The target is a cytochrome c domain-containing protein, or possibly one domain of it.

Target sequence: MNKKVVAVLALALAGAAVWWTQNRQDSSGTGEPIVQVAVPSSLSPMAEQGKAAFDANCASCHGPTGSGRDGLAPPLIHKIYEPSHHSDMAFTLAVRQGVRAHHWRFGNMAPVDGVSDTSIKAITSYIRELQRANGIQ

Starting nanobody, numbered sequentially along the chain: EVQLVESGGGLVQPGGSLRLSCTASGMISDDNIMGWYRQAPGNQRELAATIRSNGVTFYADSVKGRFTISRDKNTVYLQMNSLKPEDTAVYYCHLLVLTDDGDYSRYWGQGTQVTVSS

Here is the predicted structure of the unmutated complex.
């Protein structure tokens, strides 16, 4: 086999290896819950409204309980989102403006259209009640 | 590198009890979740119970009231009472490490067999 054919085969194998490693690194997540969330036995009336709005607008990415979904969206039941680090207004801004990614795993969050200010407050109340039930204050 | 060492599996009769333990070694963040998943032959691996580093627990409906999870720092325990044949599975210790930058890592133990049969 001549040297040019060997070189072409070697380059092809190297290219396939690079493609394979990049595709493994580029694999999306499983969409499974990231954290387990203890759900309180009852919610306040505002949090009940918030759960309904969250299910309709947020849960497809964050999970119905804000558990996060592997490769899609971070858990909201996480101490980086506690009140002292993530105000209630920060949730409103996230819904209205989206969030630029600060971590390669999740990407950017797009703005969520069609959610009223009243619904955003209710959603925030739901998330805060879940946080408290999971020891995040 | 984090390592998980499980123990406590075995063979018991229906209605019996077993206690599983798992110790995590290595660098582990302050915010983490430990627990067990289980996998019966022919089934997908399913969550059984978890306990977060702050003590908050979660149980699958199939084990509530029969299993109790607890932890002492990096060692997690699963007390399994009133065992049934459908609890027969390989039980895998699981650790989720959460970091302040929003990242996470998962670690699995080697699995320990629990068999419930007469």
């Amino acid at each position: 086999m001549n040297k040019k054919v060997v070189a072409v085969l070697a380059l092809a194998l190297a290219g396939a290896a690079v493609w394979w490693t990049q595709n493994r690194q580029d694999s999306s997540g499983t969409g499974e819950p990231i954290v387990q969330v203890a759900v309180p036995s009852s919610l306040s009336p505002m949090a009940e409204q918030g759960k309904a709005a969250f299910d309709a607008n947020c849960a497809s990415c964050h999970g119905p309980t804000g558990s996060g979904r592997d490769g899609l969206a971070p858990p909201l039941i996480h101490k980086i989102y506690e009140p002292s680090h993530h105000s209630d207004m920060a949730f409103t801004l996230a819904v209205r403006q989206g969030v630029r990614a600060h971590h390669w795993r999740f990407g950017n969050m797009a703005p969520v259209d069609g959610v009223s200010d009243t619904s955003i407050k209710a959603i925030t109340s739901y998330i805060r009640e879940l946080q408290r039930a999971n020891g995040i204050q | 590198e984090v390592q998980l060492v499980e123990s406590g599996g075995g063979l018991v009769q229906p209605g019996g009890s077993l206690r599983l333990s798992c110790t995590a070694s290595g660098m582990i963040s302050d915010d983490n979740i430990m627990g067990w998943y289980r996998q019966a032959p022919g089934n997908q691996r399913e969550l059984a119970a978890t306990i977060r580093s702050n003590g908050v627990t979660f149980y699958a409906d199939s084990v509530k009231g029969r299993f109790t999870i607890s932890r002492d720092k990096n060692t997690v325990y699963l007390q399994m009472n009133s065992l049934k044949p459908e609890d027969t599975a390989v039980y895998y210790c699981h650790l989720l490490v959460l970091t302040d930058d929003g990242d996470y890592s998962r670690y699995w133990g080697q699995g320990t067999q629990v068999t419930v049969s007469s």

All structures and changes in binding described here came from a computational model that judged predicted interfaces, and none was measured.

## Mutant 1: D31N

The binder's D31, in CDR1, only grazed the target's H78 and K79. Replacing it with asparagine was predicted to improve binding, and this mutant became the template. N31 remained just as peripheral, but the binder's R52 gained a hydrogen bond to the backbone of target Q36, and its Y104 picked up contact with target F106. Removing the charge may have let the binder settle slightly differently, though the local contacts did not explain the gain.

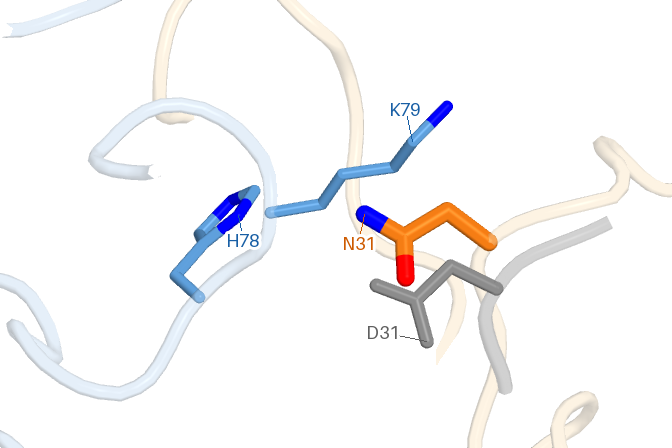
D31N beside target H78 and K79, with the old side chain in gray, the new one in orange and target residues in blue. Only one of the repeated predictions is pictured each time, with dashes for its possible hydrogen bonds; the description keeps to bonds found in a majority of the models.

## Mutant 2: L96G

In CDR3, the binder's L96 lay against target I34. With glycine there, computed binding went down sharply, and the template was kept. The model could no longer place the binder reliably. Losing the side chain probably left a gap in a hydrophobic contact and may have loosened the base of the loop.

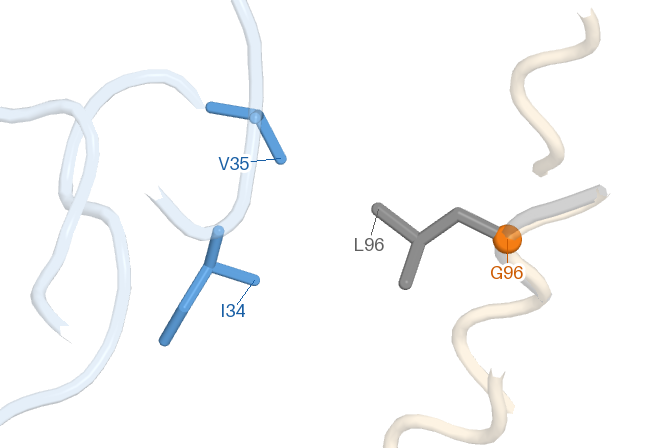
L96G laid onto the template's pose, near target I34 and V35.

## Mutant 3: N54L

The binder's N54, in CDR2, formed a hydrogen bond to the backbone of target N134. The leucine mutant ranked lower and was dropped. L54 merely brushed target G135. Leucine is similar in size to asparagine but has no polar side-chain group, so the likely cost was a hydrogen bond lost with little packing in return.

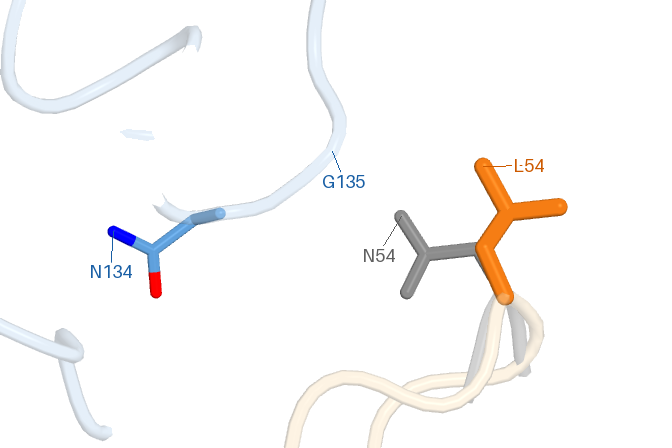
N54L with target N134 and G135.

## Mutant 4: T50P and F58V

Both CDR2 residues rested on target Q36, and F58 also reached V37. The pair of edits was strongly disfavored by the calculation and was not kept. No dependable binding arrangement emerged. Proline could have distorted the binder's strand, while valine offers much less surface than an aromatic ring, and either might have been responsible.

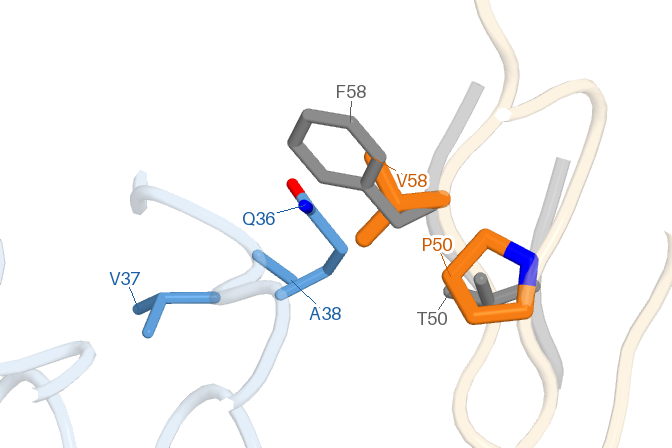
T50P and F58V near target Q36, V37 and A38.

## Mutant 5: N31D and Y104F

One edit reversed the first change, at the binder residue skimming target H78 and K79. The other removed the hydroxyl from Y104 in CDR3, which contacted target I34, R105 and F106 and formed hydrogen bonds with D70 and, through its backbone, R105. Together they were expected to hurt binding, so the template stood.

F104 kept the I34 and R105 interactions but lost those with D70 and F106. The binder's D31 settled against target K79 and its R106 formed a salt bridge with target D70, while its R52 lost the bond to the Q36 backbone. The missing hydroxyl may have mattered, but undoing the earlier gain could also account for the drop.

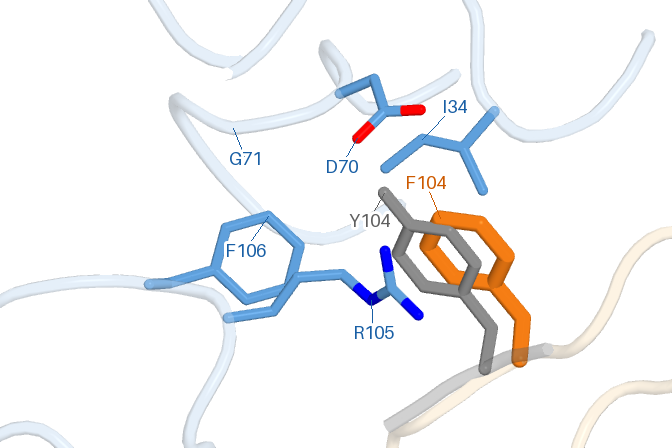
Y104F among target I34, D70, R105 and F106.

## Mutant 6: L96V

The binder's L96, which sat against target I34, was shortened to valine. Computed binding was essentially unchanged, and the template retained leucine. V96 made only light contact with I34. Given the glycine result, a modest branched hydrophobic side chain seemed enough here, even with looser packing.

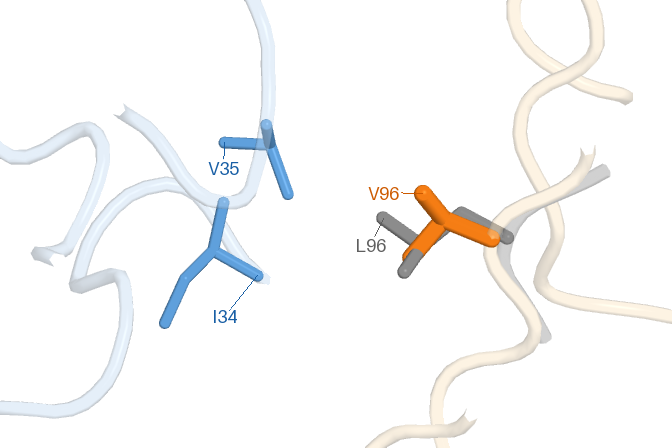
L96V next to target I34 and V35.

## Mutant 7: D100Y and Y104V

In CDR3, D100 had marginal contact with target I80, whereas Y104 engaged I34, D70, R105 and F106. This mutant ranked far lower and was set aside. Its placement on the target was uncertain. Valine could supply neither the ring's surface nor the hydroxyl that reached D70, a plausible cause, although the bulky new Y100 could not be excluded.

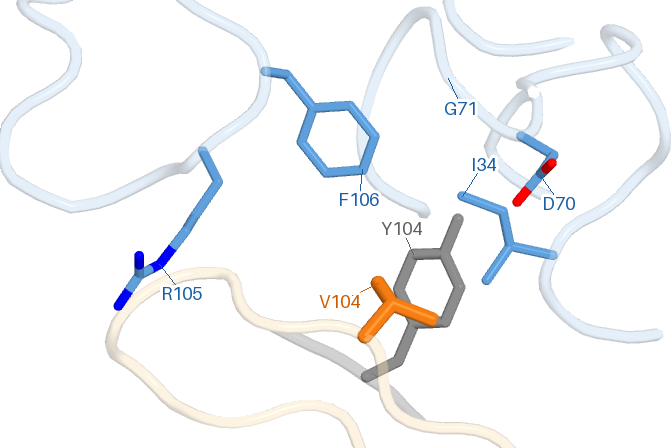
Y104V with target I34, D70, R105 and F106.

## Mutant 8: S29F and G102I

The binder's S29, in CDR1, had no persistent contact with the target, and G102, in CDR3, lay at the fringe of target I80 and F106. The two edits were predicted to improve binding, and both entered the template alongside N31.

F29 still made no lasting contact, but I102 nestled against target P74, I80, Y81, H103 and F106. The binder's T99 gained a backbone hydrogen bond to target H78, while its Y104 gave up contact with F106. Isoleucine probably filled a largely hydrophobic, aromatic patch that glycine had left vacant, though neither edit was tested alone.

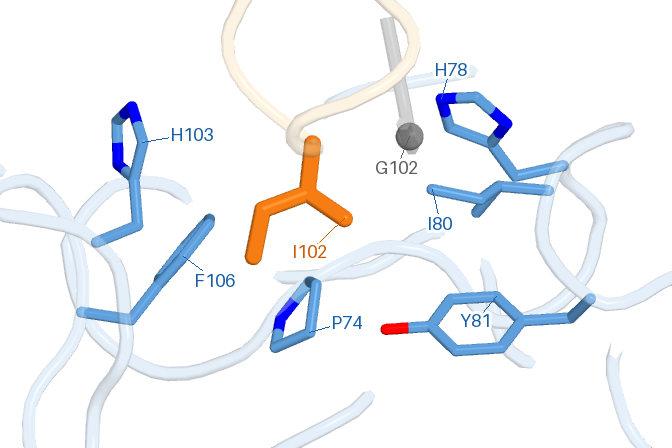
G102I among target P74, I80, Y81, H103 and F106.

## Mutant 9: R52H

From CDR2, the binder's R52 formed hydrogen bonds to the backbones of target Q36 and I77. Histidine was expected to hurt binding severely and was not adopted. The model found no convincing way to dock this mutant. Arginine's long reach and multiple donors probably let it bridge two separate stretches of target backbone, which a short ring could not do.

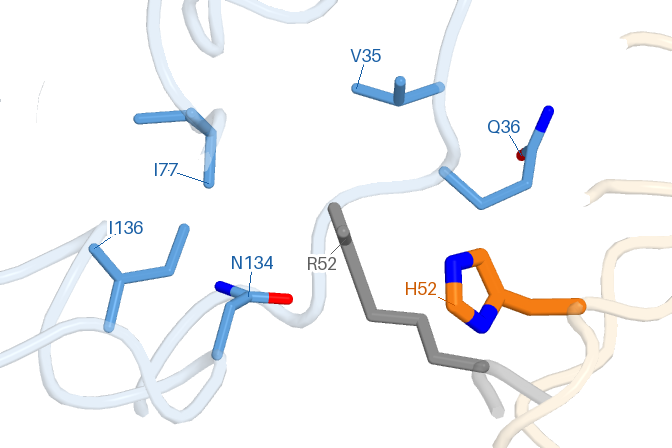
R52H near target Q36, I77 and N134.

## Mutant 10: I33L and L96Y

The binder's I33, in CDR1, leaned on target V35, and L96 now touched both I34 and V35. Computed binding fell steeply with these edits, leaving the template in place. The mutant had no well-defined position on the target. Tyrosine may have been too large for a site that accepted leucine and valine, but the altered branching at position 33 could also have contributed.

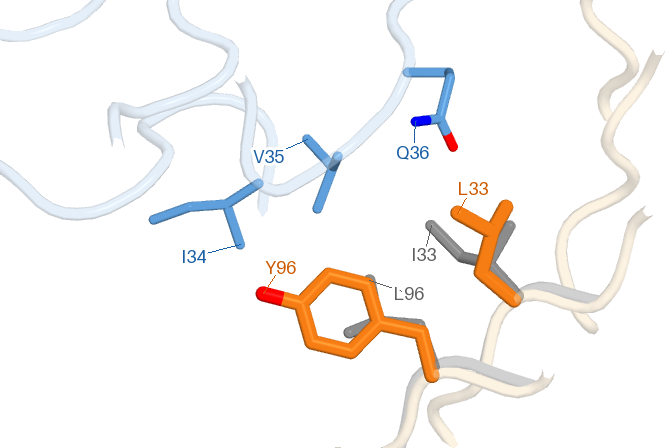
I33L and L96Y laid onto the template's pose, by target I34, V35 and Q36.

## Mutant 11: R52F and R106K

Both binder arginines bonded to target backbone, R52 at Q36 and I77, and R106, in CDR3, at I34. The calculation heavily disfavored the double edit, and it was discarded. No trustworthy complex was predicted. Phenylalanine has no side-chain donor, so the result fitted the need for arginine suggested by R52H. Whether lysine alone could serve at 106 remained open.

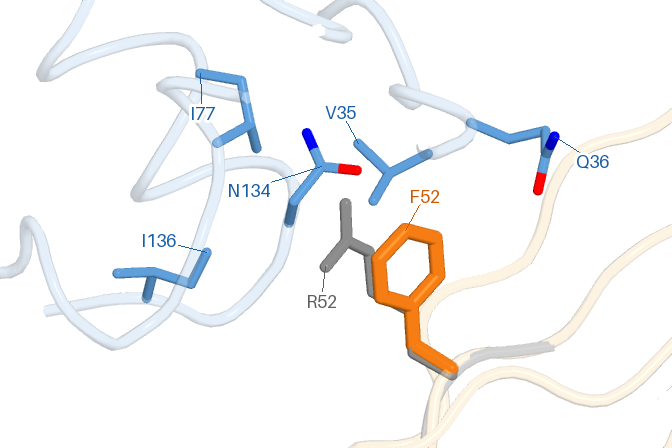
R52F laid onto the template's pose, near target Q36, I77 and N134.

## Mutant 12: L96R

This edit put a long, charged side chain where the binder's L96 met target I34 and V35. It was predicted to impair binding greatly, so leucine stayed. The binder's position could not be established. Crowding and the cost of burying a charge against hydrophobic residues were both likely reasons.

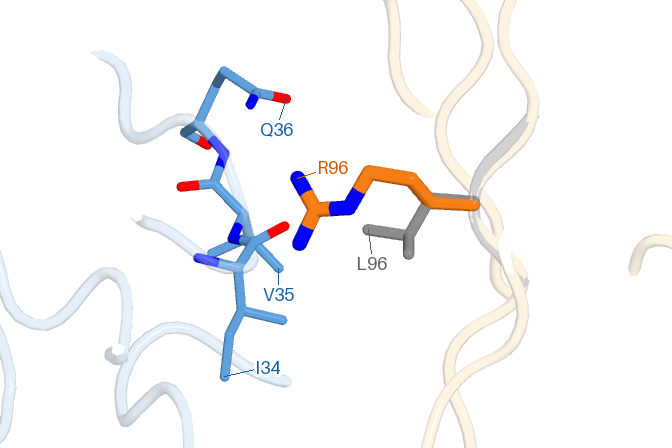
L96R laid onto the template's pose, beside target I34, V35 and Q36.

## Mutant 13: Y107H

The binder's Y107, at the end of CDR3, made no consistent contact with the target. The histidine mutant ranked about level with the template and did not replace it. H107 was similarly unengaged, suggesting that this position lay outside the working interface and could take another ring.

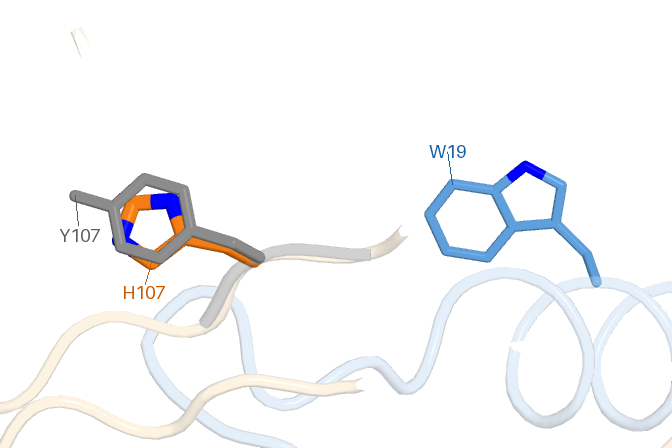
Y107H shown with target W19.

## Mutant 14: V56I and L96Y

The binder's V56, in CDR2, rested against target N134, and L96 against I34 and V35. Computed binding went down by a wide margin, and neither edit was carried forward. The predicted docking was unreliable. Since both mutants containing Y96 fared this way, its bulk became the stronger suspect, though it was never tested by itself and I56 could not be judged separately.

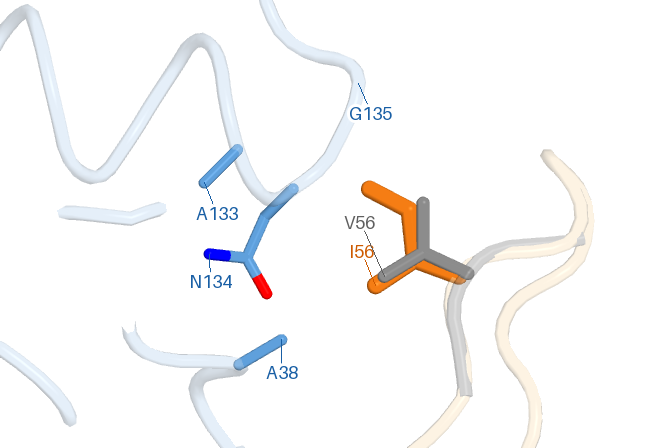
V56I laid onto the template's pose, near target A38, A133, N134 and G135.

## Mutant 15: I33E and Y107M

The binder's I33 contacted target V35, while Y107 had no regular partner. The combination ranked much lower, and the template was unchanged. No credible interface was obtained. A carboxylate would be a poor neighbor for valine, making E33 the likelier cause, although methionine at 107 might have affected the loop.

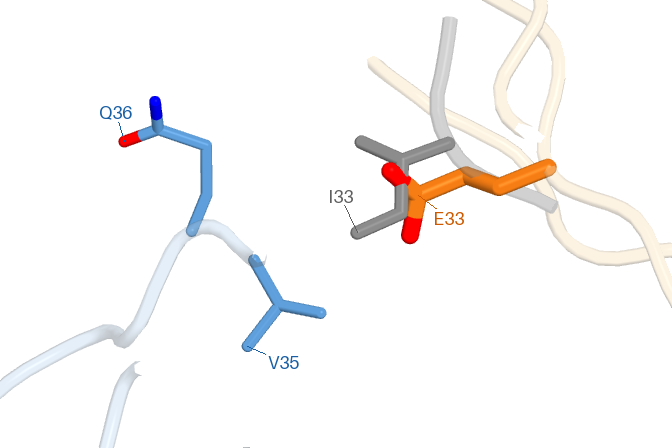
I33E next to target V35 and Q36.

## Mutant 16: Y104S and Y107V

The binder's Y104 lay against target I34 and R105, with hydrogen bonds to D70 and R105, whereas Y107 had no stable contact. These edits were expected to hurt binding substantially and were left out. The model did not settle on a bound arrangement. Serine keeps a hydroxyl but probably could neither reach D70 nor replace the ring's packing. Any effect of V107 was inseparable from this.

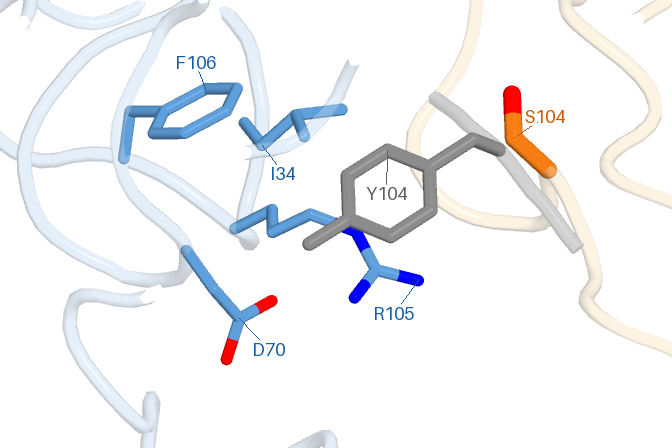
Y104S laid onto the template's pose, with target I34, D70, R105 and F106.

## Mutant 17: Y104W

Tryptophan alone replaced the binder's Y104, the ring that contacted target I34 and R105 and bonded to D70. The edit was strongly disfavored by the calculation, and tyrosine was retained. Once more the binder could not be placed with confidence. Aromatic character was apparently insufficient, perhaps because the wider ring fitted poorly and lacked a hydroxyl aimed at D70.

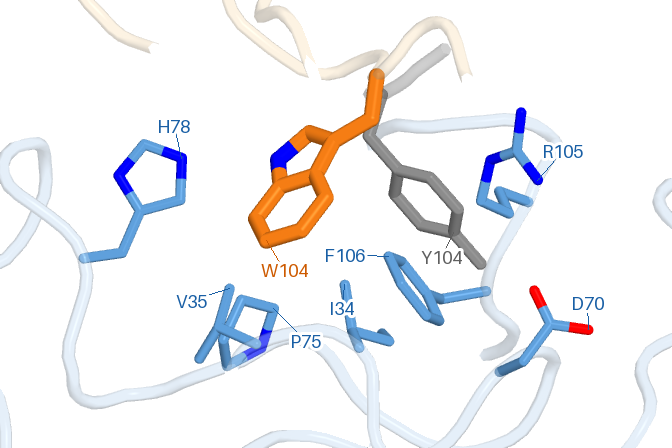
Y104W laid onto the template's pose, among target I34, D70, H78, R105 and F106.

## What the predictions favored

The best design was mutant 8, carrying S29F, D31N and G102I. It ranked far higher than the starting nanobody, with moderate confidence in its predicted interface.

Final sequence: EVQLVESGGGLVQPGGSLRLSCTASGMIFDNNIMGWYRQAPGNQRELAATIRSNGVTFYADSVKGRFTISRDKNTVYLQMNSLKPEDTAVYYCHLLVLTDDIDYSRYWGQGTQVTVSS

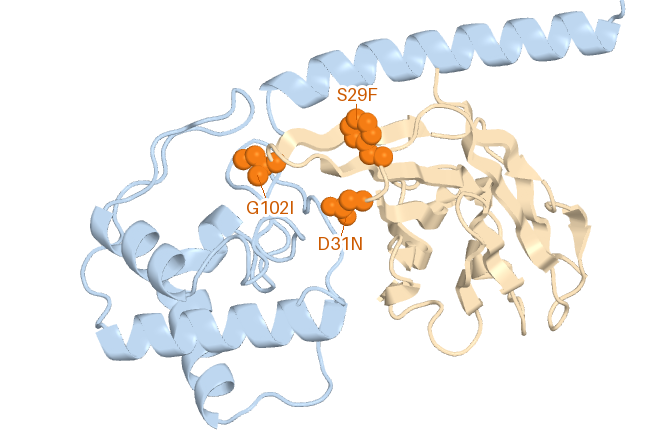
The final complex, with the target in pale blue, the binder in pale orange and the changed side chains as orange spheres.

The predictions favored a binder that covered the target's I34 to V37 loop with nonpolar surface. The binder's I33, L96 and L98 met I34 and V35, while L47, T50 and F58 lay along Q36. Position 96 suited a medium aliphatic residue, leucine or valine. Glycine and arginine were disfavored there, as were both mutants containing tyrosine.

Around that core, the calculation preferred arginine at binder position 52 to bridge the target's Q36 and I77 backbones, asparagine over leucine at 54 to bond with N134, and tyrosine at 104 to combine ring packing with a bond to D70. Binder D103 paired with target R105, though it was never varied. The richest new contacts came from a branched hydrophobic residue at binder position 102, facing target P74, I80, Y81, H103 and F106, in a design that also carried F29. Neutral asparagine was favored over aspartate at 31.

On these predictions, the changes to avoid were replacing the binder's R52 or Y104, trading away the hydrogen bond at 54, and putting charge or extra bulk against the target's I34 and V35.